The binder covers a surface of the target, an ester cyclase from Actinomycetes, made of an alanine-rich helix, nearby acidic side chains and a loop with exposed backbone. Its N-terminal tail reaches into a pocket lined with aromatic residues. Every structure and binding outcome here comes from computation, not from experiment.

Target sequence: MADEIKRRVLDVGLDGVIVNLPTRGYTTGLVTRVGEVLGPLAAVGEEESMGGLPQDYRSLYLAYLKCCNEHDFDGMAAFYTPTIKVNDAAMDPAAVAAQFAPIVSAFPDWHWDMRHLVVDDEYISVHFTVTGTHRGVFQGVEPTGRRVSISEFTLYRVEEGKFAEVWDLAEMGAVLQQISRD

Starting binder, which serves as the first lead: PGPFKYEKTSPEEEARAKAEMVKFLKKKMERNPDGDKEEMFERIEEGLKNSGQEIVLRIVRSAAEELR

Q: What does F24H, in the binder's first helix, do?

A: The modelled interaction gets weaker, and the mutation is dropped. Phe24 lies against the target's Phe73, Asp74, Ala94, Ala97 and Ala98, whereas histidine reaches only Phe73 and Ala97. A smaller, more polar ring probably covers this mostly hydrophobic patch less well.

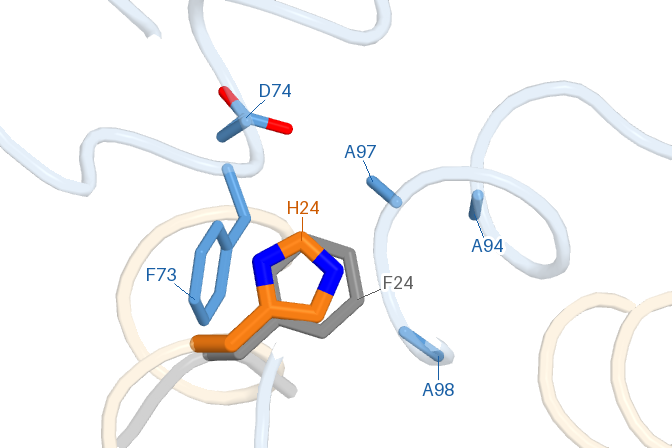
F24H beside target Phe73, Ala94 and Ala98, with the old side chain gray, the new one orange and target residues blue. Dashes in these pictures mark polar contacts in a single prediction; a bond that most other predictions lack is treated as absent in the text.

Q: How does A17T, earlier in the same helix, fare?

A: It underperforms in silico, so alanine stays. Ala17 rests on the target's Pro102, and threonine touches Ala101 as well. Despite the added contact, a branched, polar side chain may fit poorly where the two helices come close.

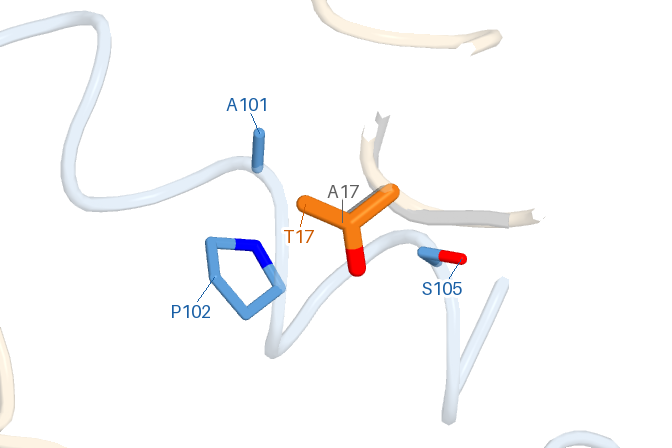
A17T with target Ala101, Pro102 and Ser105.

Q: What happens with R43Y, in the binder's second helix?

A: The calculation strongly disfavors it, and the lead is unchanged. Arg43 forms a salt bridge with the target's Asp92, which tyrosine merely touches. A rigid, neutral ring may suit this acidic spot less than a flexible, positive side chain.

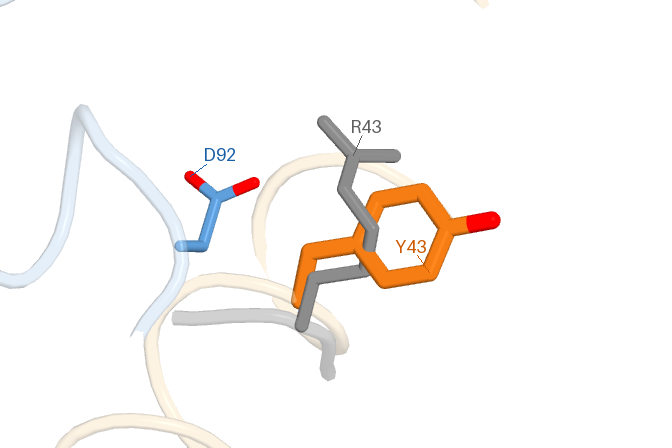
R43Y with target Asp92.

Q: And A17L, back in the first helix?

A: It is predicted to impair binding greatly and is set aside. Leucine still meets the target's Pro102, but binder residues Tyr6, Glu12 and Arg16 each lose a contact, while Phe4 gains one. Together with the threonine result, this suggests that extra bulk here disturbs how the helix sits.

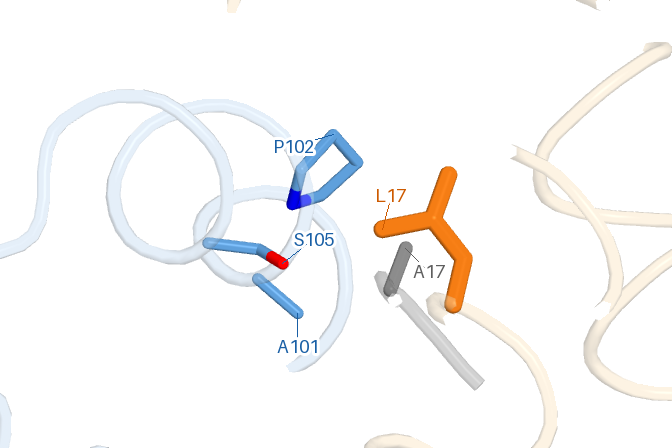
A17L with target Ala101, Pro102 and Ser105.

Q: What comes of K28L, further along the first helix?

A: The modelled interaction gets much stronger, and this design becomes the current lead. Lys28 had a salt bridge to the target's Asp74 and lay against Ala94, while leucine hardly reaches either. The contacts do not explain the gain. Possibly leucine steadies the helix or relieves crowding of positive charge between the binder's Lys27 and Arg31.

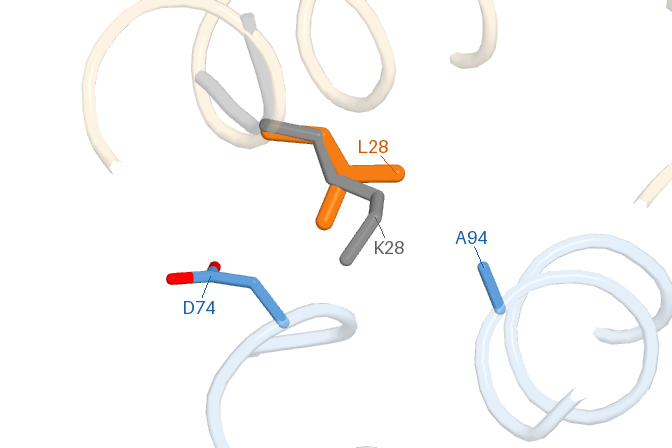
K28L with target Asp74 and Ala94.

Q: How does R43Y behave with Leu28 in place?

A: It underperforms the current lead in silico, though by less than before, and is not kept. Tyrosine again touches the target's Asp92 without a charge to complement it. A new contact between the binder's Glu20 and the target's Val104 apparently does not compensate.

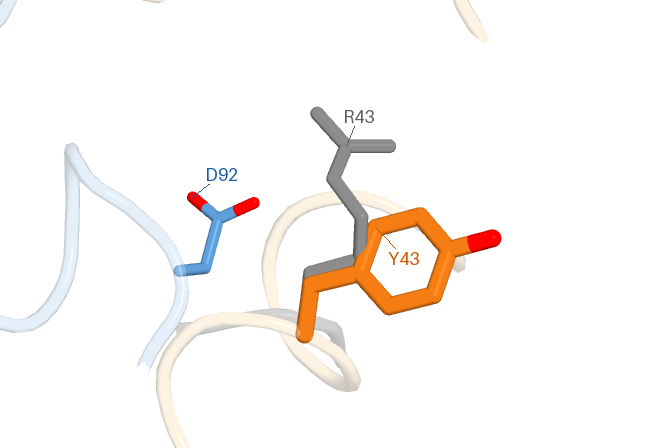
R43Y with target Asp92.

Q: What is the effect of R31S, late in the first helix?

A: Predicted binding is essentially unchanged, and the current lead keeps arginine. Arg31 leans on the target's Asp74 and forms a salt bridge with it, whereas serine is almost out of reach. This ion pair seems dispensable, as is common when water competes for both charges.

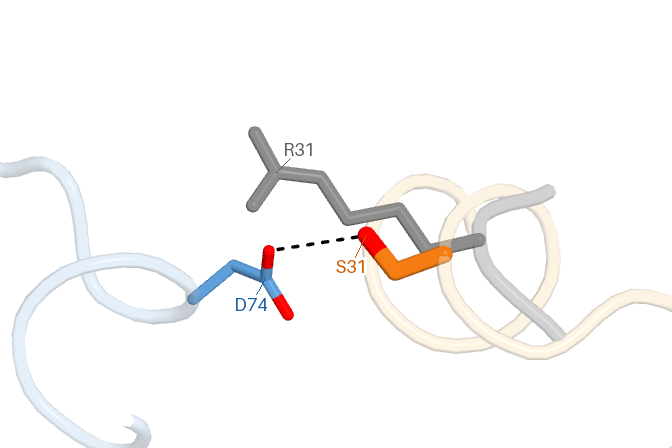
R31S with target Asp74.

Q: What about G2M, in the binder's N-terminal tail?

A: The calculation disfavors it, so glycine remains. The backbone of Gly2 hydrogen-bonds to the target's Glu152 and Asp168. Methionine adds packing against target Tyr80, Val86, Val96, Val166 and Asp168, but only the Glu152 bond survives, and the binder's Pro3 loses contact with Val86. Making room for a side chain probably shifts the tail, at a cost the new contacts do not repay.

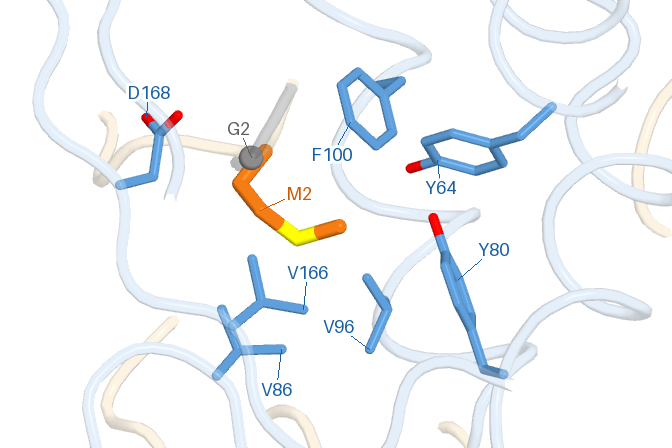
G2M with target Tyr80, Val86, Val96, Val166 and Asp168.

Q: How does S10W, just before the first helix, turn out?

A: The modelled interaction holds about steady, and the mutation is not adopted. Ser10 only grazes the target's Val137, while tryptophan lies against Gly140. Binder residues 20, 21 and 28 gain contacts, but Tyr6 loses two hydrogen bonds and its contact with the target's Phe138. These changes may cancel, or each may matter little.

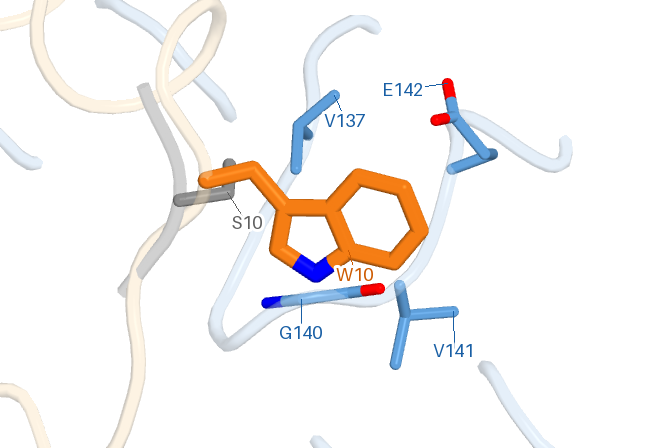
S10W with target Val137, Gly140 and Glu142.

Q: What does the charge reversal E13K, in the first helix, do?

A: It is predicted to impair binding severely and is discarded. Glu13 nestles against the target's Val137 and Phe138 and hydrogen-bonds to the backbone of Gln139 and Gly140. The lysine variant cannot be placed reliably, so its contacts are unknown. A carboxylate can accept hydrogen bonds from backbone NH groups and lysine's amine cannot, which may explain the loss.

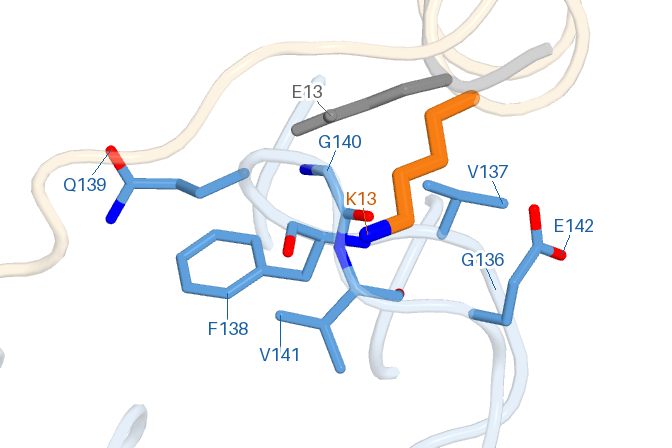
E13K laid onto the earlier design's pose, with the target loop from Gly136 to Glu142.

Q: What follows from I44S, in the second helix?

A: The calculation heavily disfavors it, and isoleucine stays. Ile44 covers the target's Ala94 and Ala95, and with serine the model finds no trustworthy arrangement of the complex. A small polar side chain would probably leave this hydrophobic spot bare and might loosen the binder's own fold.

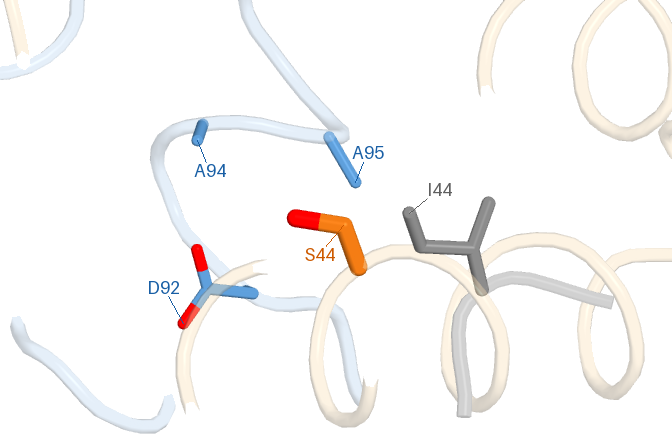
I44S with target Asp92, Ala94 and Ala95.

Q: How does R16Q, in the first helix, compare?

A: It outperforms the current lead in silico and replaces it, carrying Leu28 along. Arg16 touches the target's Ser105 and Gly136 and hydrogen-bonds to the Ser105 backbone. Glutamine touches both too, hydrogen-bonds to Ser105 and adds a bond to the Val137 backbone, while the binder's Glu13 gains packing against Gln139. An amide can both donate and accept hydrogen bonds, which may help it bridge the target's helix and loop.

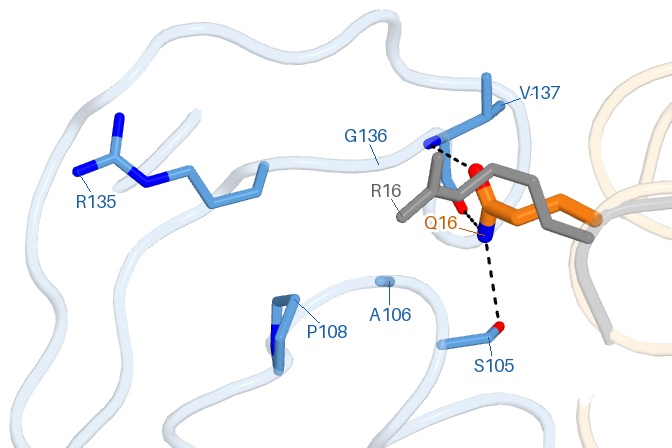
R16Q with target Ser105, Gly136 and Val137.

Q: What happens with Y6L, in the tail?

A: The calculation shows no real preference, so tyrosine is retained. Tyr6 hydrogen-bonds to the backbone of the target's Gln99 and Ile103 and touches Pro102 and Phe138. Leucine makes neither bond and lies against Pro102 and Gln139, while the binder's Lys27 gains a salt bridge to target Asp74. Hydrophobic contact may be enough at this position.

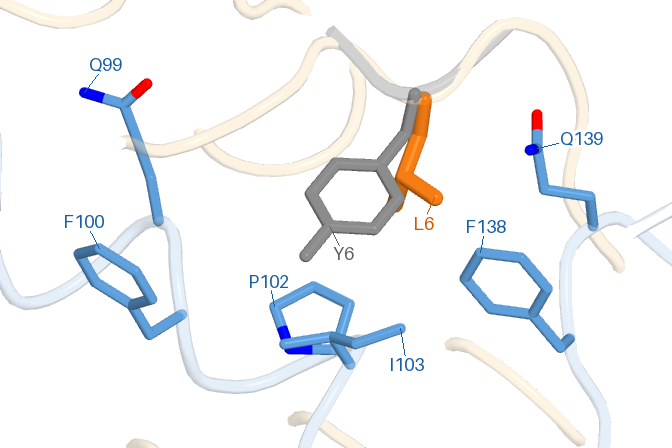
Y6L with target Gln99, Pro102, Ile103, Phe138 and Gln139.

Q: And R43K, in the second helix?

A: It performs about like the current lead in silico and is not carried forward. Lysine touches the target's Asp92 but lacks arginine's salt bridge. Losing that bridge therefore seems insufficient to explain the tyrosine results, and a flexible, positive side chain nearby may be what counts.

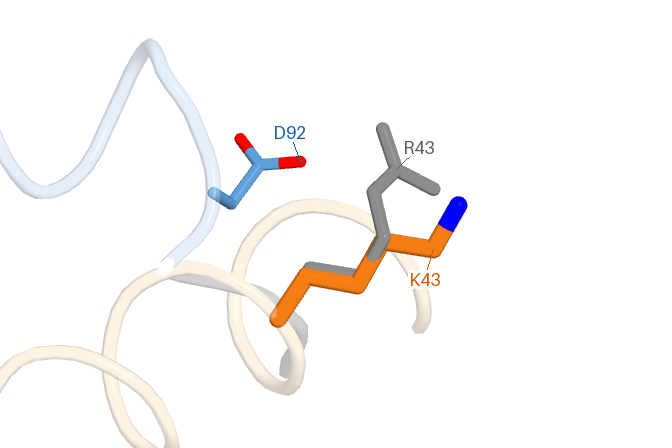
R43K with target Asp92.

Q: What does the charge reversal E12K, in the first helix, do?

A: Predicted binding stays roughly level, and the current lead stands. Glu12 touches the target's Val137 and sits near the like-charged Glu142. Lysine keeps the Val137 contact and forms a salt bridge with Glu142. The contacts do not show why this brings no gain, though solvent may screen these charges.

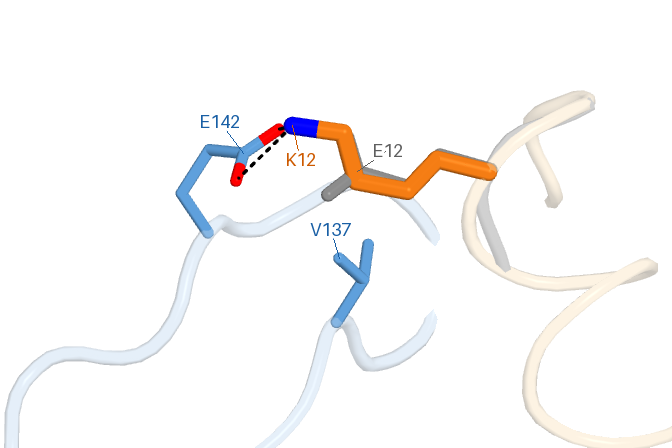
E12K with target Val137 and Glu142.

The best design overall carries K28L and R16Q. The calculation favors it by a wide margin over the start and models its interface with confidence.

Final sequence: PGPFKYEKTSPEEEAQAKAEMVKFLKKLMERNPDGDKEEMFERIEEGLKNSGQEIVLRIVRSAAEELR

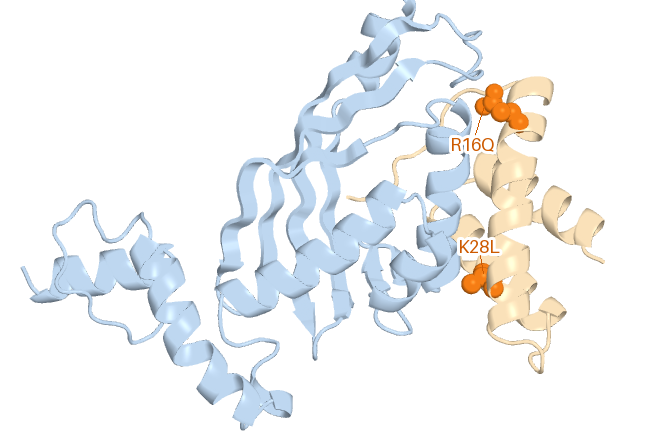
The final complex, with the target pale blue, the binder pale orange and the side chains that differ from the start as orange spheres.

On this target, the predictions favor hydrophobic cover around the alanine-rich helix, with phenylalanine at binder position 24 and isoleucine at 44, and a small alanine at 17 facing the target's Pro102. Along the target's loop from Gly136 to Gly140, they favor side chains that hydrogen-bond to backbone: glutamate at binder position 13 and glutamine at 16. In the tail, glycine is preferred to methionine at 2. The binder's Pro1, Pro3 and Phe4 also pack against the target, but were never varied.

Salt bridges are a poor guide to predicted binding here. Binder position 43 takes either arginine or lysine near the target's Asp92, position 28 does much better with leucine than lysine, and positions 6, 10, 12 and 31 tolerate the mutations tried. The predictions argue against extra bulk at 2 or 17, smaller polar residues at 24 or 44, lysine at 13 and tyrosine at 43.